# Reading a minibinder's interface with shikimate kinase

A glycine, the residue with no side chain, sits in a short loop between helices of shikimate kinase from Pseudomonadota. That loop and the helices around it are the site for a 63-residue helical minibinder. All structures and binding outcomes here come from computation, and none has been measured.

Target sequence: MHQNIFLVGLMGAGKTTVGRALAKRLGMRFVDSDQEIEARTGASIPLIFEIEGEASFRRREAEVIRDLTAEEGIVLATGGGAILSPDSRNYLKTRGIVIYLRASINSILHRTGNDRNRPLLQTEDPRKKLEELAKQREPLYSEVASIIIDTGRPNVHSVLQVILSQLEANRGKGAAGKHKPHPPKKNISQETA

Starting binder: MEELIEEFKEAREKYLERVGGEKREKAEKIFEYALKTLKEQGNIERARRFLEFVKEAFERLAQ

Predicted structure:
């Protein structure tokens, strides 16, 4: 059984590290949407932002999410802003199991304090910016998530064990039947102009 | 690679002919950085994708 697993959450929540470890444990392919954007363009995320701006980056991001979620048997780490696109949220919710890695602001600041590859945190007050992003995005992460994991645990192994336990519980529910409705409309499915 | 660098230089000149002032100054710095990035791509296919990204991006910005 190779159902897709999608990781969402703010930058610095550990999506890539946890996602890679999870994929290895499950024998699944690991993919990172930001890395895919960079591979398709040959450009770093900061350069894309600098040349084209955020709106263009979000369009590229949404396209990559659409394509990657159409694959099978992957663990996908998404960028922190991937859930801003309504279409992307729909693909995530309907094409796999979404795990929201929820980290405290302090934990994220510890992990991103020296990382100049995060354009949205290049400001005089990164904590305040991060708090704004968290407030804006928390409802969207919660909306798409099948599983929410608080990543205040001390290491990747602990987070991974909780994830694996939650995935096993989810399979039990799936075997008994589906209970989570998909958002049915808007755009891709049956809706036509 | 040398063909890609020539295409890059042509795209650069085409954009710079259409802009001035601060836009031109910013673009000049970006093109220096972008040329370095093009040369450091690790394979020709990735370098081609970067060149096409640059051309597409600056054509849009010139609009």
């Amino acid at each position: 059984m190779h159902q897709n697993i999608f990781l969402v959450g703010l930058m610095g929540a550990g999506k890539t590290t946890v996602g890679r470890a999870l994929a290895k444990r499950l024998g699944m392919r690991f993919v990172d949407s930001d890395q895919e954007i960079e591979a398709r363009t040959g450009a770093s995320i900061p350069l894309i932002f600098e040349i084209e701006g955020e709106a263009s980056f979000r369009r590229r991001e949404a396209e990559v999410i659409r394509d990657l979620t159409a694959e099978e048997g992957i663990v996908l780490a998404t960028g922190g802003g991937a859930i801003l696109s309504p279409d992307s949220r729909n693909y995530l919710k309907t094409r796999g199991i979404v795990i929201y890695l929820r980290a405290s602001i302090n934990s994220i600041l510890h992990r991103t304090g020296n990382d100049r590859n995060r354009p949205l945190l290049q400001t005089e007050d990164p904590r305040k910016k991060l708090e704004e992003l968290a407030k804006q995005r928390e409802p969207l992460y919660s909306e798409v998530a099948s599983i929410i994991i608080d990543t205040g645990r001390p290491n990747v192994h602990s987070v991974l064990q909780v994830i694996l336990s939650q995935l096993e519980a989810n399979r039990g529910k799936g075997a008994a039947g589906k209970h989570k409705p998909h958002p049915p409309k808007k755009n891709i499915s049956q809706e036509t102009a | 690679m040398e063909e890609l660098i020539e295409e890059f230089k042509e795209a650069r000149e085409k954009y710079l002919e259409r802009v001035g002032g601060e836009k031109r100054e910013k673009a000049e710095k970006i093109f220096e950085y972008a040329l370095k990035t093009l040369k450091e791509q690790g394979n020709i296919e990735r370098a081609r994708r970067f060149l096409e990204f640059v051309k597409e991006a600056f054509e849009r910005l010139a609009q």

The binder's third helix lays Phe50 over the target's loop residues Gly42 and Ala43, with Phe53 alongside. Its second helix reaches the target's Leu47, Glu50 and Ile51. Each step makes replacements in the best design so far, the incumbent.

## Step 1: Y33F

What happens when the binder's Tyr33, in the second helix, loses its hydroxyl?

Prediction: Computed binding is essentially unchanged, and the incumbent stays. Either ring rests against the target's Leu47, so the hydroxyl appears to add little beside this nonpolar side chain.

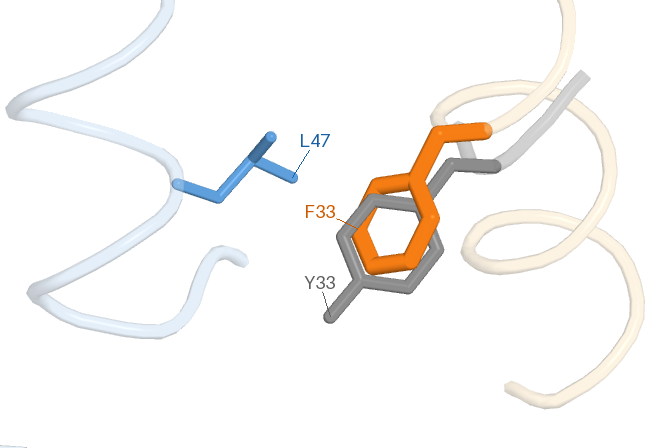
Y33F beside the target's Leu47, with the old side chain gray, the new one orange and target residues blue. These views use one predicted model apiece and draw its polar contacts as dashes; the text follows the consensus of the predictions, so the two can differ.

## Step 2: Y33I

And if isoleucine takes the place of that whole ring?

Prediction: Predicted binding is stronger, and Y33I is carried forward. Ile33 only grazes the target's Leu47 and Glu50. The binder's Arg60 gains a hydrogen bond to target Ser56, while its Ala57 leaves target Glu52. A smaller side chain may let the helices settle differently, though the contacts offer no clear explanation.

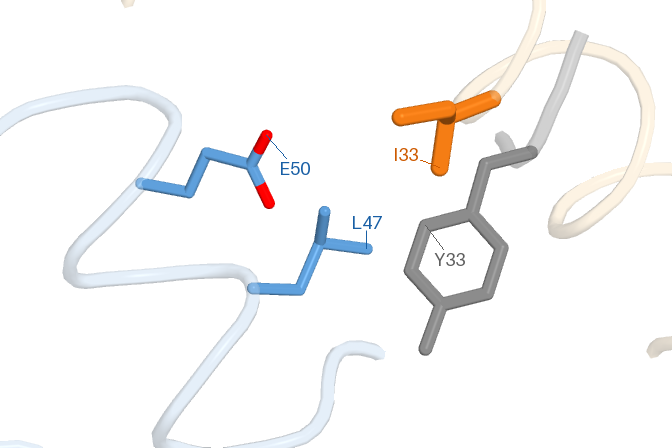
Y33I with the target's Leu47 and Glu50.

## Step 3: F58P

How does proline fare at binder position 58, late in the third helix?

Prediction: The modelled interaction gets much weaker. Phe58 lies against the target's Ile51, whereas proline makes no lasting contact. Proline also lacks the backbone NH that a helix uses for hydrogen bonding, so both lost packing and helix strain may contribute.

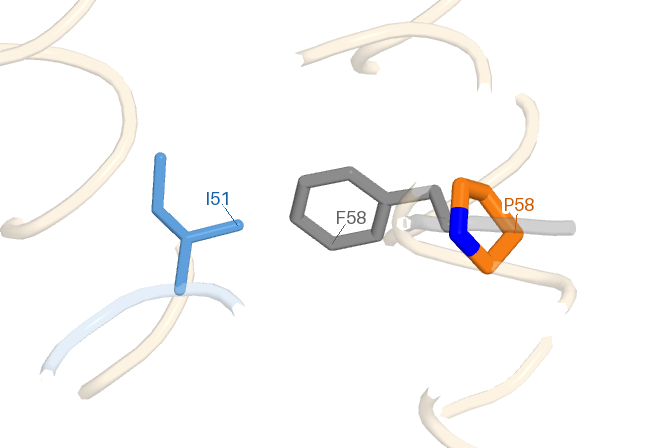
F58P with the target's Ile51.

## Step 4: I30K/F53Y

What comes of adding polar groups to the binder's second and third helices together?

Prediction: Computed binding goes up, and both replacements join Y33I in the incumbent. Lys30 keeps isoleucine's packing against target Ile51 and adds a hydrogen bond to its backbone. Tyr53 gives up Ile51, retains the target's Thr41, Ala43, Ile48, Glu52 and Arg60, and hydrogen-bonds to Glu52. Each combines a nonpolar body with a polar tip, which plausibly suits this mixed surface, but neither can take the credit alone.

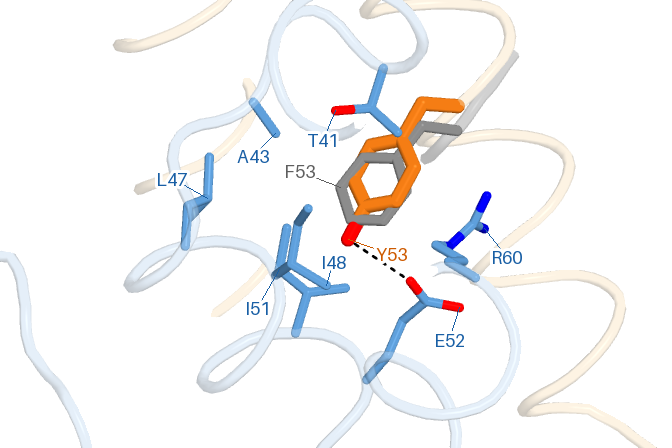
F53Y among the target's Thr41, Ala43, Leu47, Ile48, Ile51, Glu52 and Arg60.

## Step 5: L16I

Does it matter where the side chain branches at position 16, in the binder's first helix?

Prediction: Predicted binding holds about level, so leucine stays. Neither isomer has a persistent contact with the target.

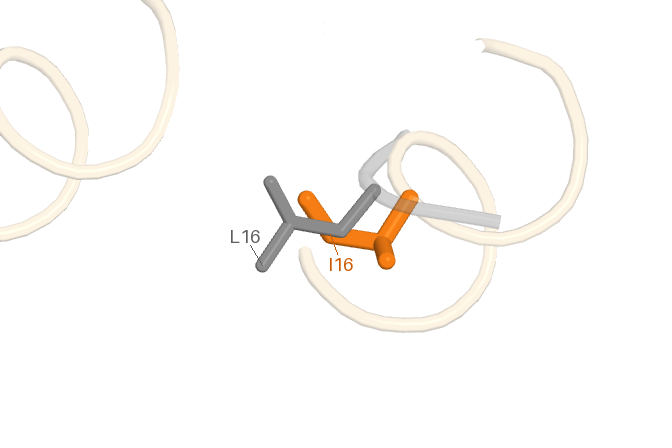
L16I, with no target residue near enough to draw.

## Step 6: F50S

What does a small, polar serine do in place of the binder's Phe50?

Prediction: The replacement is computed to be highly unfavorable. Phe50 covers the target's Gly42, Ala43 and Leu47, and its backbone hydrogen-bonds to that of target Thr41. Serine loses this bond and merely brushes Gly42 and Leu47. The salt bridge from binder Glu56 to target Arg60 also goes. Glycine leaves a flat patch that a ring can cover, and serine is probably too small for the job.

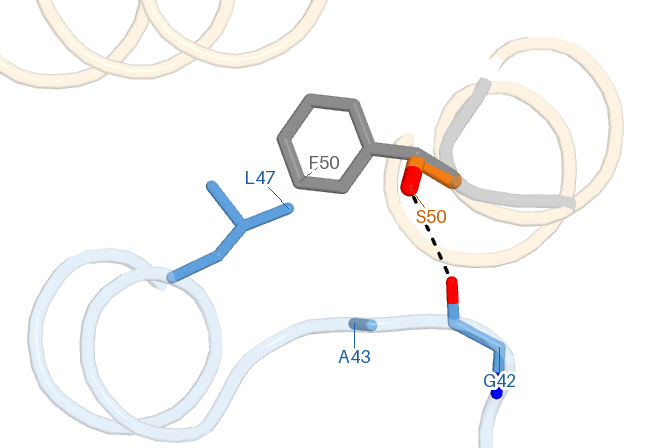
F50S with the target's Gly42, Ala43 and Leu47, the old binder overlaid on the new pose.

## Step 7: K29R/A57V

What follows from arginine in the binder's second helix and valine in its third?

Prediction: Predicted binding is weaker, and the pair is dropped. Position 29 stays clear of the target. Ala57 touches target Glu52, and valine reaches Ile51 too. The binder's Arg60 gains a salt bridge to Glu52 but approaches the target's like-charged Arg60. More contact need not mean a better fit.

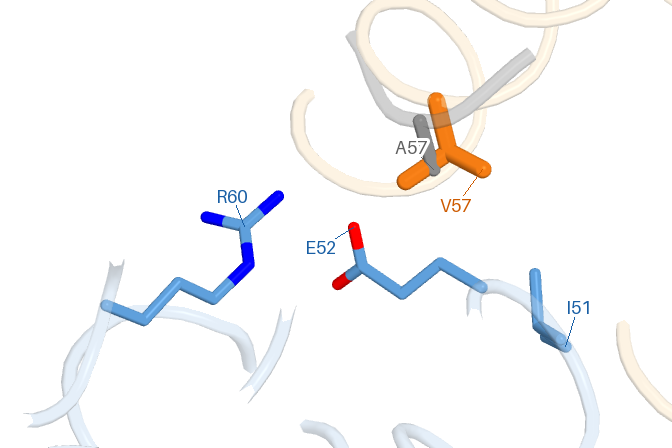
A57V with the target's Ile51, Glu52 and Arg60.

## Step 8: K30I/A57V

Suppose the same valine comes with a return to isoleucine at binder position 30?

Prediction: Computed binding goes down. Ile30 touches target Ile51 without lysine's hydrogen bond, and Val57 again meets Ile51 and Glu52. The binder's Tyr53 loses target Ile48, and its Phe58 loses Ile51. Valine, common to both pairs, may be wedging its neighbors away.

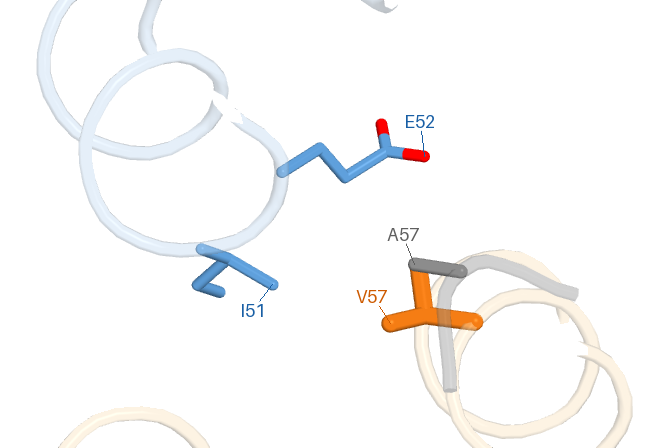
A57V with the target's Ile51 and Glu52.

## Step 9: Q41V/F50H

How does the binder respond to valine in its loop and histidine at position 50?

Prediction: The modelled interaction is far weaker. Gln41 hydrogen-bonds to the backbone of target Gly42, which valine's side chain cannot do. His50 keeps target Leu47 but loses Thr41, Gly42 and Ala43. Both replacements let go of the same stretch of target, so their effects are hard to separate.

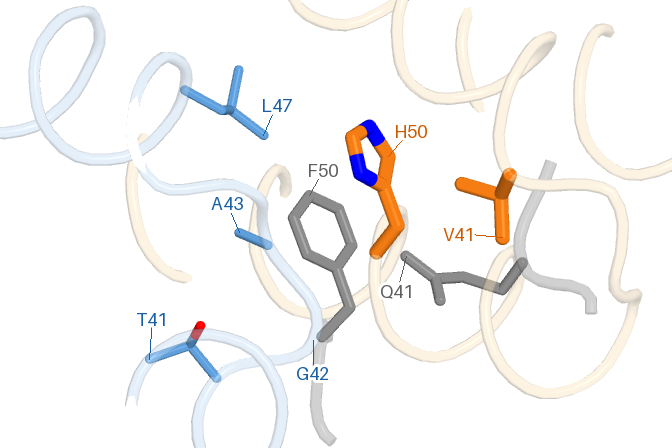
Q41V/F50H with the target's Thr41, Gly42, Ala43 and Leu47.

## Step 10: K29R

What does arginine at binder position 29 do by itself?

Prediction: The replacement is computed to be about neutral and is not kept. Both side chains are positive, and neither engages the target. This points to A57V as the likely liability in step 7.

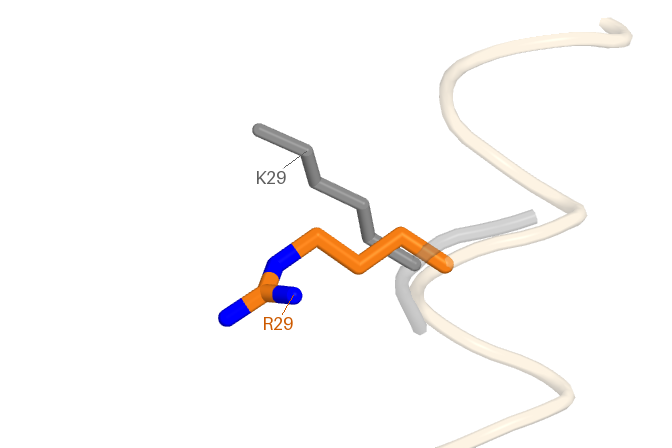
K29R, with no target residue in drawing range.

## Step 11: E10R

What about reversing a charge in the binder's first helix?

Prediction: Computed binding hardly moves, and Glu10 remains. Neither residue settles against the target, which probably explains the indifference to charge.

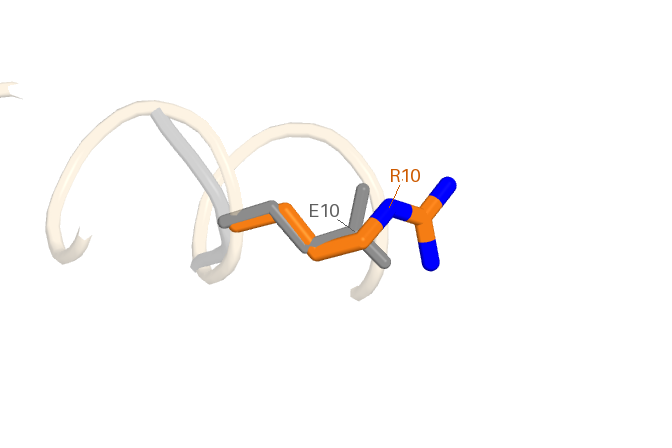
E10R, with no target residue close enough to show.

## Step 12: F50H/A57H

What do histidines at positions 50 and 57 of the binder's third helix bring?

Prediction: Predicted binding is much weaker. His50 again holds only target Leu47, and binder Gln41 loses its bond to target Gly42. His57 adds target Ile51 to alanine's contact with Glu52. A smaller, more polar ring seems a poor cover for the loop, although bulk at 57 may share the blame.

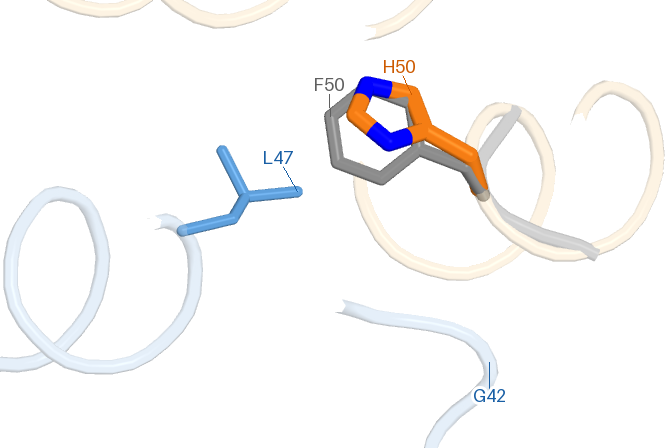
F50H with the target's Gly42 and Leu47, the old binder overlaid on the new pose.

## Step 13: F50Y

What if the binder's Phe50 keeps its ring and gains a hydroxyl?

Prediction: Computed binding goes down sharply. Tyr50 still covers the target's Gly42, Ala43 and Leu47, but the backbone bond to Thr41 disappears, and the Arg60 residues of binder and target draw close. These changes seem modest for so large an effect. Perhaps the site has little tolerance for polar atoms, which serine, histidine and tyrosine all bring.

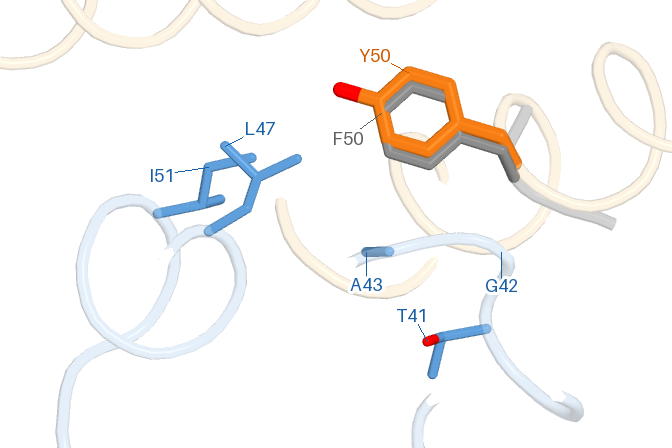
F50Y with the target's Thr41, Gly42, Ala43, Leu47 and Ile51.

## Step 14: I33E/R49T

What results from an acid in the binder's second helix and a shorter side chain in its third?

Prediction: The modelled interaction stays much the same, as does the incumbent. Glu33, like isoleucine, skims target Leu47. Arg49 hydrogen-bonds to the backbone of target Ala39 and lies along Arg40, while threonine touches Thr41 instead. Binder Phe50 loses its backbone bond to Thr41 here too, so that loss alone probably does not explain step 13.

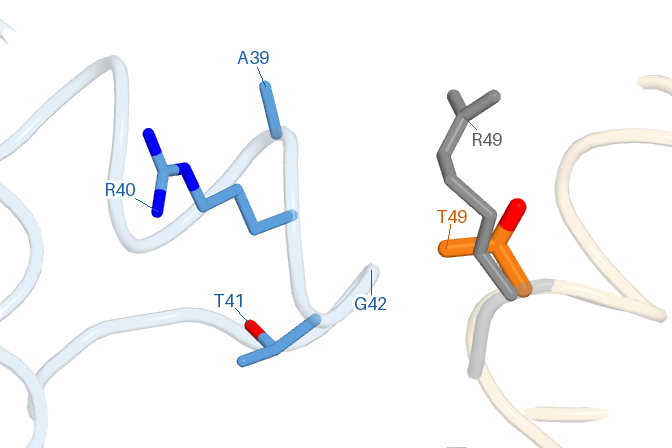
R49T with the target's Ala39, Arg40, Thr41 and Gly42.

## Step 15: Q41M

How does methionine compare with glutamine in the binder's loop?

Prediction: Predicted binding is about equal, and Gln41 stays. Methionine has no hydrogen bond to target Gly42 and only just reaches it. The binder's Arg46 now bonds to that backbone, possibly making up the difference.

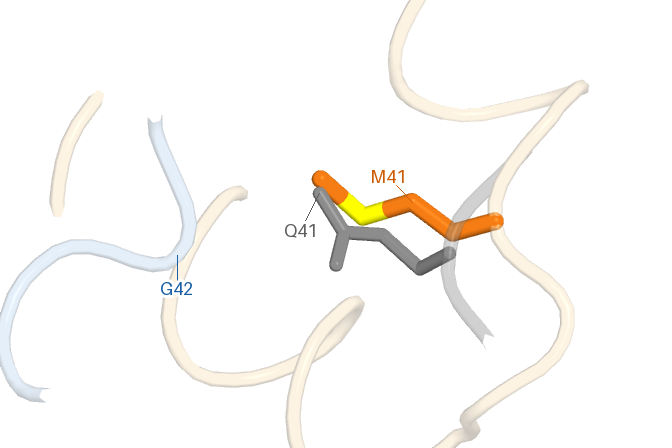
Q41M with the target's Gly42.

## Step 16: R49Y/Y53I

What happens when the binder's third helix gains a ring at 49 and gives one up at 53?

Prediction: The pair is computed to be strongly unfavorable. The binder can no longer be placed reliably, so new contacts cannot be read. Removing the broad packing of Tyr53 and its bond to target Glu52 is a plausible cause, but Tyr49, replacing the arginine beside target Ala39 and Arg40, may contribute.

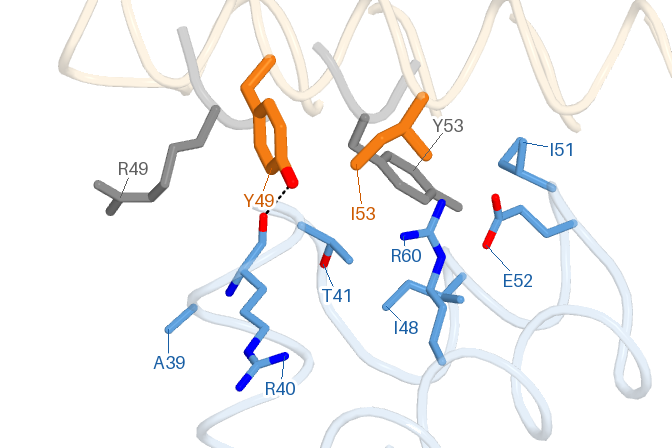
R49Y/Y53I with the target's Ala39, Arg40, Thr41, Ile48, Ile51, Glu52 and Arg60.

## Step 17: K30L

What does leucine do in place of the binder's Lys30?

Prediction: Computed binding shows no clear change, and lysine is retained. Leucine gives up the hydrogen bond to target Ile51 but packs against both Glu50 and Ile51. Nonpolar contact can apparently stand in for that bond.

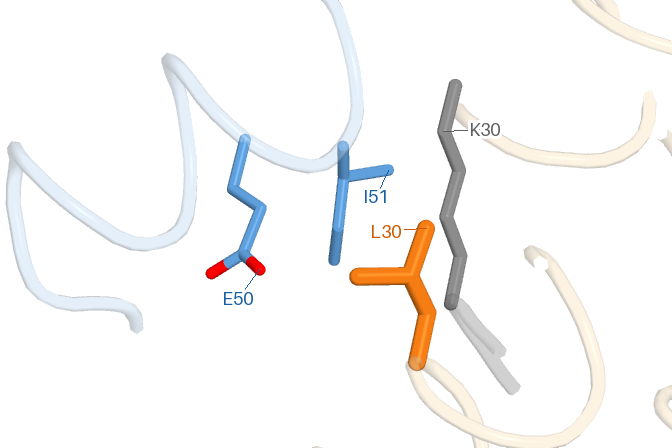
K30L with the target's Glu50 and Ile51.

## What this target asks of a binder

The best design is I30K/Y33I/F53Y, with a confidently modelled interface and predicted binding far stronger than at the start.

Final binder: MEELIEEFKEAREKYLERVGGEKREKAEKKFEIALKTLKEQGNIERARRFLEYVKEAFERLAQ

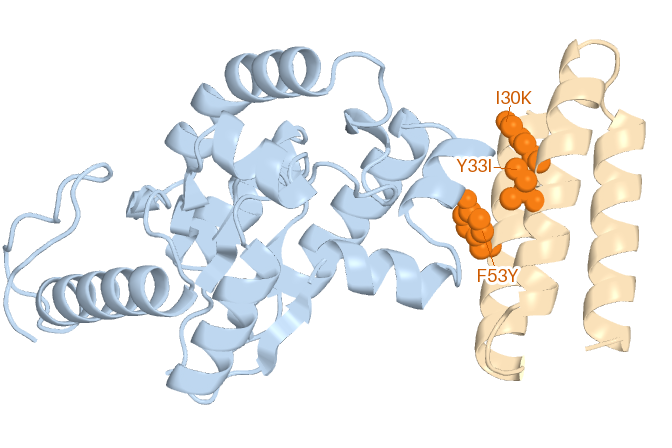
The final complex, with the target pale blue, the binder pale orange and side chains that differ from the start as orange spheres.

The predictions favor an interface carried by the binder's third helix. They call for phenylalanine at 50 over the target's Gly42, Ala43 and Leu47, and appear to prefer a ring at 53, where tyrosine also bonds to target Glu52. Around target Ile51 they favor Phe58, with Leu61 alongside and lysine or leucine at 30. Binder Glu56 supplies a salt bridge to target Arg60.

Isoleucine is preferred to a ring at binder position 33, while 41 and 49 allow some variation. The predictions argue against small or polar side chains at 50, proline at 58 and, less certainly, anything bulkier than alanine at 57.